Q: A histidine sits on a strand at the very start of this target, a RelE/StbE family mRNA interferase toxin from a type II toxin-antitoxin system of the Parcubacteria group. How does the nanobody meet it and its surroundings?

Target: MHILYHKDFKKDYKKAPKKVREQFKERRTLFEQDRAHPLLEDHPLKQNWQGTRSFNINCDWRVVYRLLAEGVVEIVAMGTHHQLYGK

Starting nanobody: QVQLQESGGGLVQAGGSLRLSCAAAGRTSTLFFFGWFRQAPGKEREFVGTMLLRSGKTYYADSVKGRFIISRDNAKNTVYLQMNSLKPEDTAVYYCAASTGLEDPVDLEKYWGQGTQVTVSS

Backbone model:
């Protein structure tokens, strides 16, 4: 699997707490090995995020990505449930 | 720190072939992967294909798979896009891109060339 990063993700990542950034790296490794792993809760998104998917970093923080091709993904955003989905 | 320069664009008839080059200069030892993208007038930039520089493994968009081949010159910091069986739909400005750092995205640097025009006439 090959992971590309959107500029919006880099901006989100720099704003995230250091602990969340380290958890992202662990979950990225897991995502690369097994997208179906239960801890990731990988699933498609709807509405404003139509055409993207999400996986968990931890109980609150999420990654949003899209499939560009077989074996190639682009991570486009990272944030808390509230930051990404609002309320 | 890294400069990318595309070359080899031009006008070609449908069914023809063209080979694009991307020469990298500067601190190229830090690069981990290389990509080709394209943008037609009035459209968003589209992924074409990528190569992981460490393994040489390549990935392609479905629209070009089987027709385009990414390769590199082992002696140079140059990556190529061999484009075969060209179609009018392949008409675009082609950009090469390179990226550093896979360990921590905070250290990720992305570099883009200036682009080279490819025009495929029917």

A: Every structure and binding effect here is computed, not measured. Numbering runs sequentially along each chain, without an antibody scheme. The nanobody's Phe33 in CDR1 and Thr50, Leu52 and Tyr59 in CDR2 surround target His2. CDR3 reaches from target Tyr5, on the same strand, to helices bearing Tyr13 and Lys25.

Q: The starting nanobody is the current lead, then. Should Phe33 to Ala with Arg54 to Gly go into affinity maturation?

A: No; the pair is predicted to undermine binding. Phe33 rests against target His2 and Leu4, while Arg54 in CDR2 has no lasting contact. The variant cannot be placed reliably on the target, and neither change can be blamed alone.

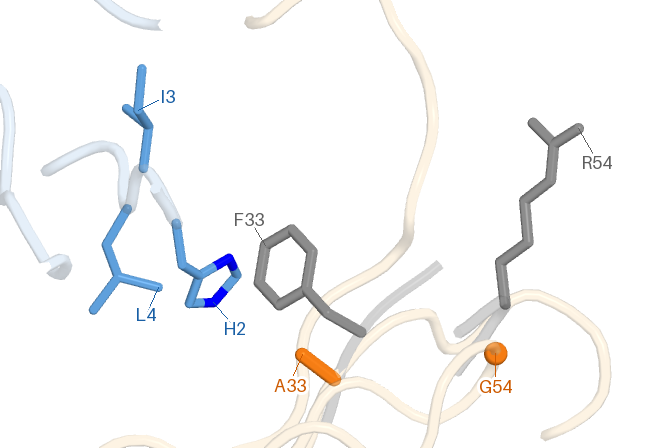
Phe33 to Ala and Arg54 to Gly with target His2, Ile3 and Leu4; old side chains are gray, new ones orange and target residues blue. Only one of the repeated predictions is pictured each time, with dashes for its possible hydrogen bonds; some don't hold up in repeat predictions, and the text doesn't count them.

Q: Is binding enhanced by Asp104 to Trp with Pro105 to Trp?

A: No, it is predicted to diminish. In CDR3, Asp104 hydrogen-bonds to target Tyr13 and pairs with Lys25, while Pro105 nestles among target Tyr5, Phe9, Tyr13 and Phe24. The tryptophans remove a charge and may be too bulky, though no dependable binding geometry emerges to confirm that.

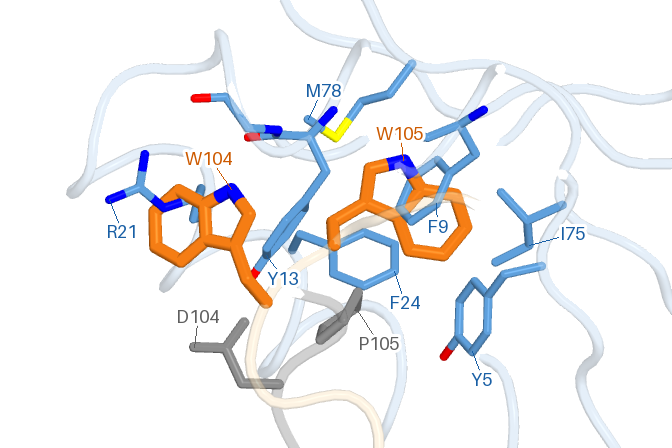
Asp104 to Trp and Pro105 to Trp, overlaid on the earlier pose, with target Tyr5, Phe9, Tyr13 and Phe24.

Q: What do Thr50 to Ser and Tyr59 to Asp mean for target engagement?

A: Weaker engagement is expected. Thr50 touches target His2, and Tyr59 covers target His2, Gly71 and Val72. The variant's placement is uncertain, but both smaller side chains plausibly offer less surface to these residues.

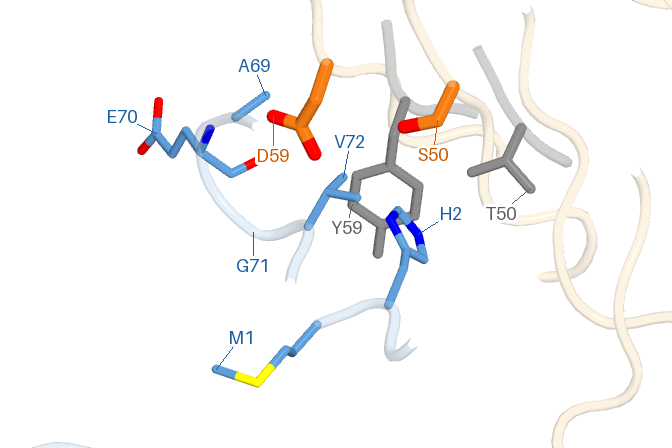
Thr50 to Ser and Tyr59 to Asp with target His2, Glu70, Gly71 and Val72.

Q: Are Leu52 to Thr and Val106 to Thr worth taking forward?

A: They are optional; predicted binding is about the same. Thr52 trades leucine's packing for a hydrogen bond to target His2. Thr106 in CDR3, shaped much like valine, still lies against target Tyr13 and Lys14. Nanobody Tyr59 gains a bond to the target's Met1 backbone, while nanobody Phe33 and Phe47 leave target Leu4. The starting design remains the current lead.

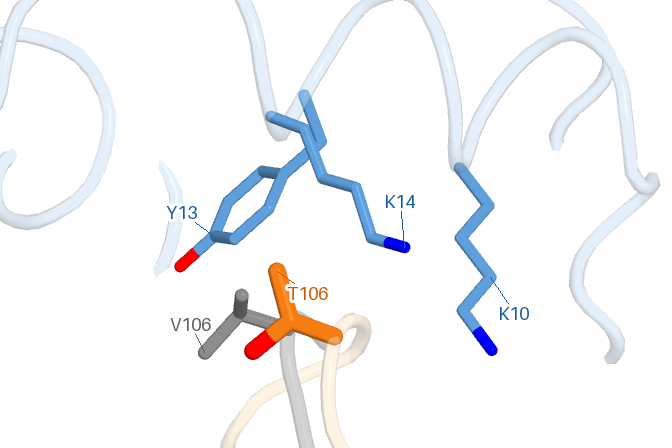
Val106 to Thr with target Lys10, Tyr13 and Lys14.

Q: Does Thr50 to Leu with Pro105 to Thr enhance binding?

A: No, modelled binding is diminished. This step alters both a contact with target His2 and the proline in the target's aromatic pocket. With no trustworthy arrangement for the variant, the cause stays open.

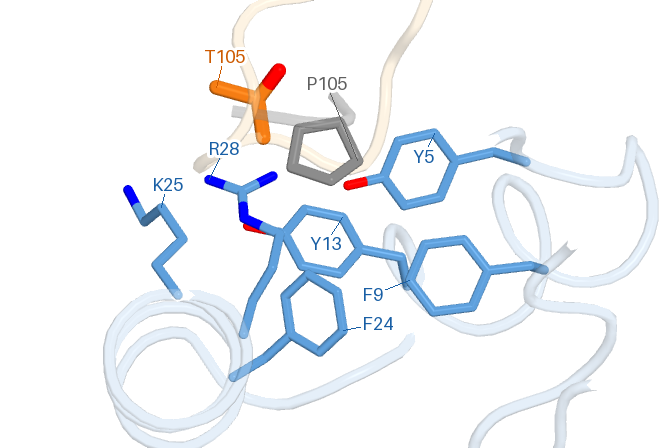
Pro105 to Thr, overlaid on the earlier pose, with target Tyr5, Phe9, Tyr13 and Phe24.

Q: Predict the consequence of Ser99 to Glu with Leu108 to Tyr.

A: Much stronger engagement is predicted, and this becomes the current lead. Both sit in CDR3. Ser99 has no stable contact, whereas the longer Glu99 hydrogen-bonds to target His2 and lies along Leu4; a carboxylate suits a histidine's ring NH. Tyr108 keeps leucine's contact with target Tyr5 and its backbone bond to target Lys10. Nanobody Phe47 loses target Leu4, and nanobody Leu52 loses target His2. This step cannot divide the credit between the changes.

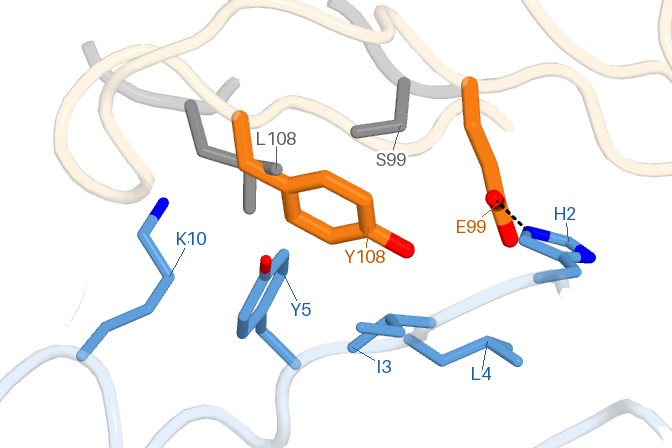
Ser99 to Glu and Leu108 to Tyr with target His2, Leu4, Tyr5 and Lys10.

Q: Should Thr30 to Ser and Phe34 to Met join them?

A: Yes; they are predicted to boost binding, and both enter the current lead. Neither CDR1 position holds a contact with the target before or after, so the contacts do not explain the gain.

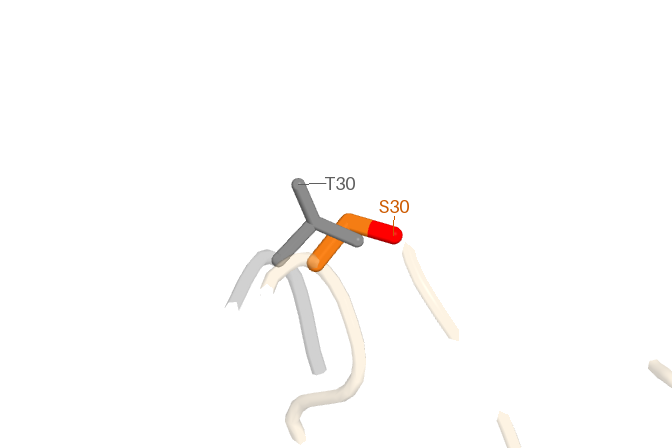
Thr30 to Ser, with no target residue near enough to draw.

Q: Is binding enhanced by Leu102 to Gly with Tyr108 to Gln?

A: No, it is computed to fall. Leu102 in CDR3 only grazes target Arg28, and glycine gives that up. Tyr108 by now spans target Leu4 and Tyr5, but glutamine misses Leu4. The salt bridge from nanobody Glu109 to target Lys10 also goes. The lost ring seems the likelier cause, though the pair cannot establish it.

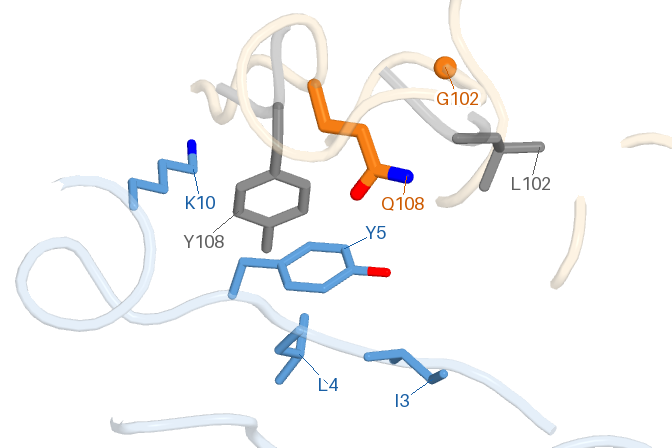
Leu102 to Gly and Tyr108 to Gln with target Leu4, Tyr5 and Lys10.

Q: What follows from Phe33 to Leu with Glu99 to Val?

A: Probably weaker engagement, by the predictions. Position 33 moves its contact from target His2 to Leu4. Val99 cannot make glutamate's hydrogen bond to target His2 and only brushes Leu4. Nanobody Leu52 and Tyr59 make new contacts with that histidine, apparently without compensating.

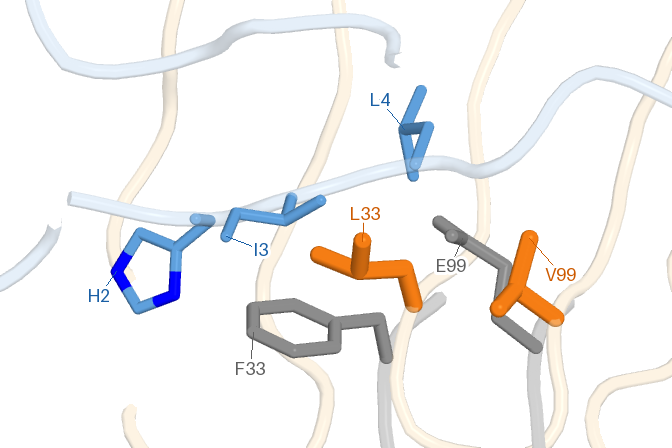
Phe33 to Leu and Glu99 to Val with target His2, Ile3 and Leu4.

Q: Should Leu102 to Gly go forward by itself?

A: It is optional; computed binding seems unaffected, and the current lead keeps leucine. The glancing contact with target Arg28 appears dispensable. That points to Tyr108 to Gln as the costly half of the earlier pair.

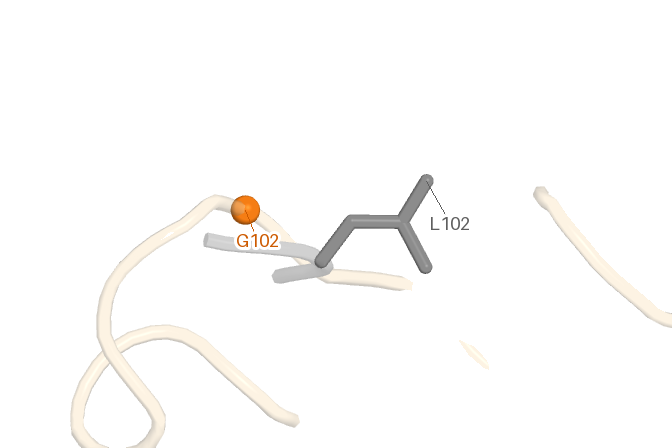
Leu102 to Gly, with no target residue within drawing distance.

Q: Does Phe33 to Ala alone enhance binding?

A: Yes, predicted binding is enhanced, and Ala33 joins the current lead. Alanine scarcely reaches target His2, but nanobody Phe32 and Leu52 now close against it, perhaps using room the ring vacates. The same change fares worse alongside Arg54 to Gly in the starting design, so either that partner or the different background, which lacks Glu99, may matter.

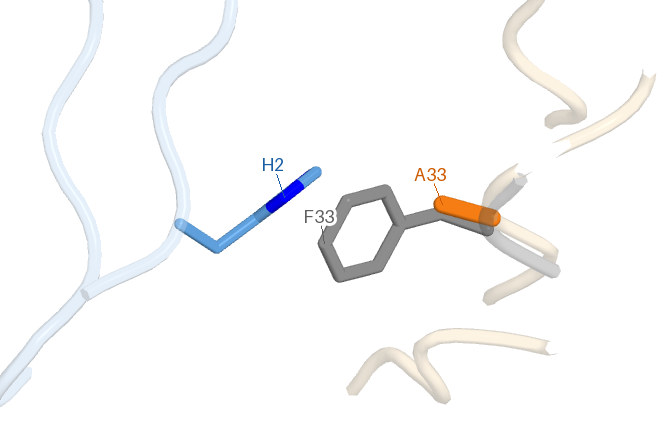
Phe33 to Ala with target His2.

Q: How does Pro105 to Ser affect engagement?

A: Far weaker engagement is predicted. Proline contacts target Tyr5, Phe9, Tyr13 and Phe24; serine holds none of them, and neighbouring Asp104 loses its hydrogen bond to target Tyr13. Proline's compact nonpolar ring probably both fills the pocket and steadies the loop, which a flexible, polar serine does poorly.

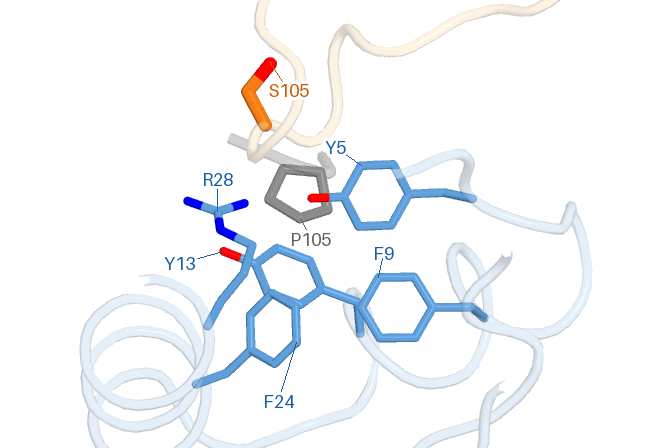
Pro105 to Ser with target Tyr5, Phe9, Tyr13 and Phe24.

Q: Do Tyr59 to His and Asp104 to Met belong in affinity maturation?

A: No; they are expected to undermine binding severely. His59 keeps target Gly71 and Val72 and bonds to the Glu70 backbone, but lets go of Met1 and His2. Met104 lies against target Lys25, yet lacks the carboxylate for the salt bridge and the bond to target Tyr13. Either loss could contribute.

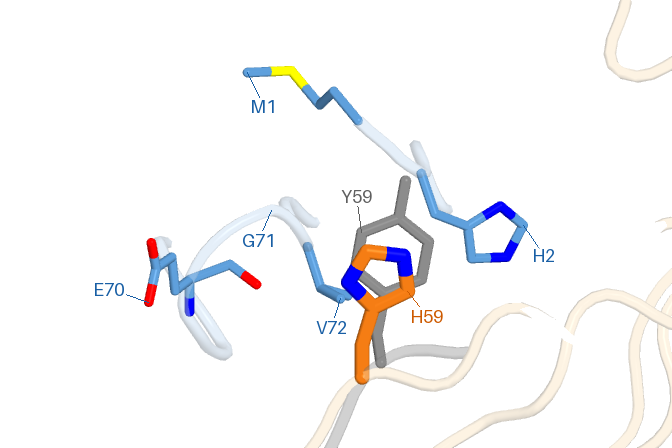
Tyr59 to His with target Met1, His2, Glu70, Gly71 and Val72.

Q: Is binding enhanced by Thr50 to Leu with Tyr108 to Val?

A: No, it is greatly diminished in the model. Leu50 keeps target His2 and adds Val72, but nearby Tyr59 loses its hold on target Met1. The short Val108 retains target Tyr5 without reaching Leu4, and framework Phe37 loses that leucine too. The two effects cannot be separated here.

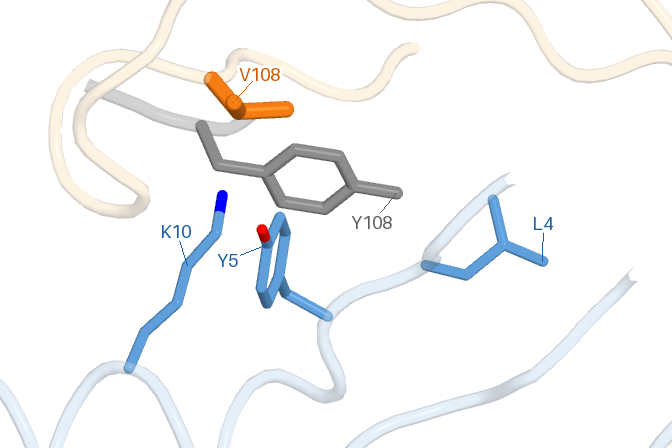
Tyr108 to Val with target Leu4, Tyr5 and Lys10.

Q: Predict the consequence of Tyr108 to Gln on its own.

A: Much weaker engagement is expected. The backbone bond to target Lys10 and the contact with Tyr5 survive, but position 108 and nanobody Phe37 both lose target Leu4. Nanobody Glu109 and Lys110 also lose their salt bridges to target Lys10 and Glu74. The broad tyrosine ring seems to cover the strand and help position its neighbours.

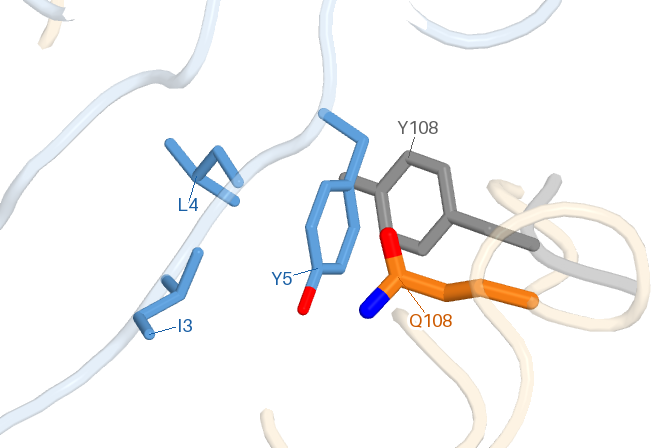
Tyr108 to Gln with target Ile3, Leu4 and Tyr5.

Q: Should Val106 to Trp with Tyr108 to Met be carried forward?

A: No; predicted binding drops sharply. Trp106 still meets target Tyr13 and Lys14, but the nanobody shifts, and its Asp104 loses the bonds to target Tyr13 and Lys25. Met108 misses target Leu4, as does nanobody Phe37. Extra bulk at 106, the missing ring at 108, or both may be responsible.

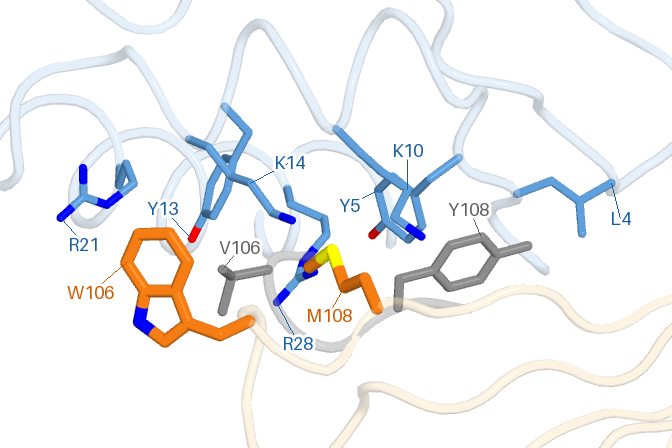
Val106 to Trp and Tyr108 to Met with target Leu4, Tyr5, Tyr13 and Lys14.

Q: Does Ala33 to Tyr with Glu99 to His enhance binding?

A: No, computed binding is far weaker. Tyr33 presses against target His2, while nanobody Phe32 and Leu52 withdraw, consistent with a ring crowding them out. His99 still hydrogen-bonds to target His2 but loses Leu4. Keeping that bond is evidently not enough, though neither change is isolated.

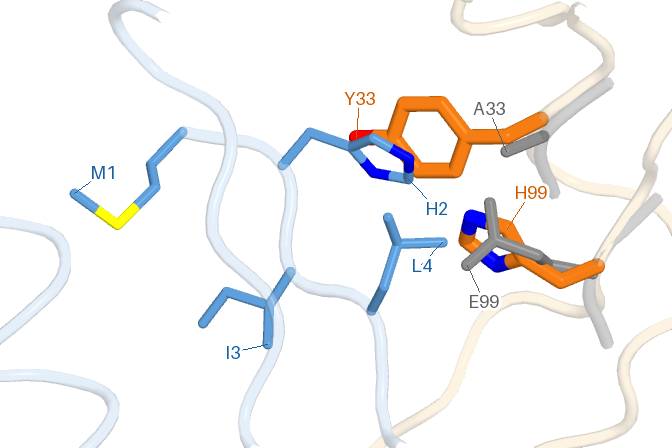
Ala33 to Tyr and Glu99 to His with target Met1, His2, Ile3 and Leu4.

Q: Which design ranks highest overall?

A: The one carrying Thr30 to Ser, Phe33 to Ala, Phe34 to Met, Ser99 to Glu and Leu108 to Tyr. Its predicted binding is far better than the start's, and its interface is modelled with confidence.

Final nanobody: QVQLQESGGGLVQAGGSLRLSCAAAGRTSSLFAMGWFRQAPGKEREFVGTMLLRSGKTYYADSVKGRFIISRDNAKNTVYLQMNSLKPEDTAVYYCAAETGLEDPVDYEKYWGQGTQVTVSS

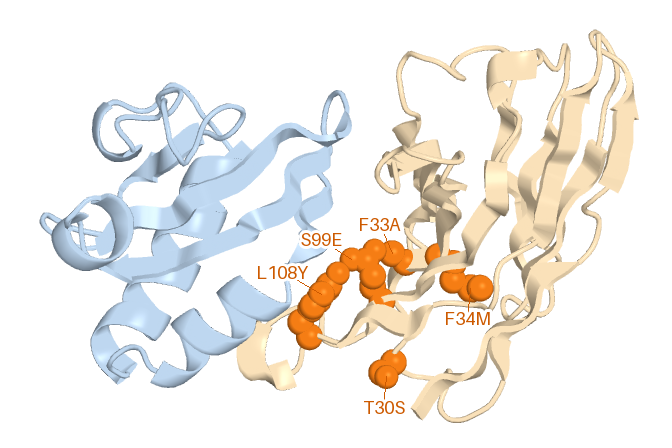
The whole final complex, with the target pale blue, the nanobody pale orange and side chains that differ from the start as orange spheres.

Q: What does this target want from a binder?

A: The predictions most clearly favor proline at 105, in the pocket formed by target Tyr5, Phe9, Tyr13 and Phe24, and tyrosine at 108, across target Leu4 and Tyr5. In the final background they also favor a small residue at 33, which seems to let nanobody Phe32 and Leu52 reach target His2. Single changes support each of these.

Paired changes suggest, less firmly, keeping glutamate at 99 for target His2 and Leu4, tyrosine at 59 for target Met1, His2 and Val72, and aspartate at 104 for target Tyr13 and Lys25. Nanobody Lys65, Glu109 and Lys110 add salt bridges to target Glu70, Lys10 and Glu74. The nanobody's Ser30 and Met34 are favored together, for no visible reason. Glycine is tolerated at 102, as are threonines at 52 and 106 together.

The predictions argue against replacing the proline, giving up the ring at 108 or restoring one at 33. They also disfavor the combinations that remove the acid at 99 or 104, put leucine at 50, or bring tryptophan into positions 104 to 106.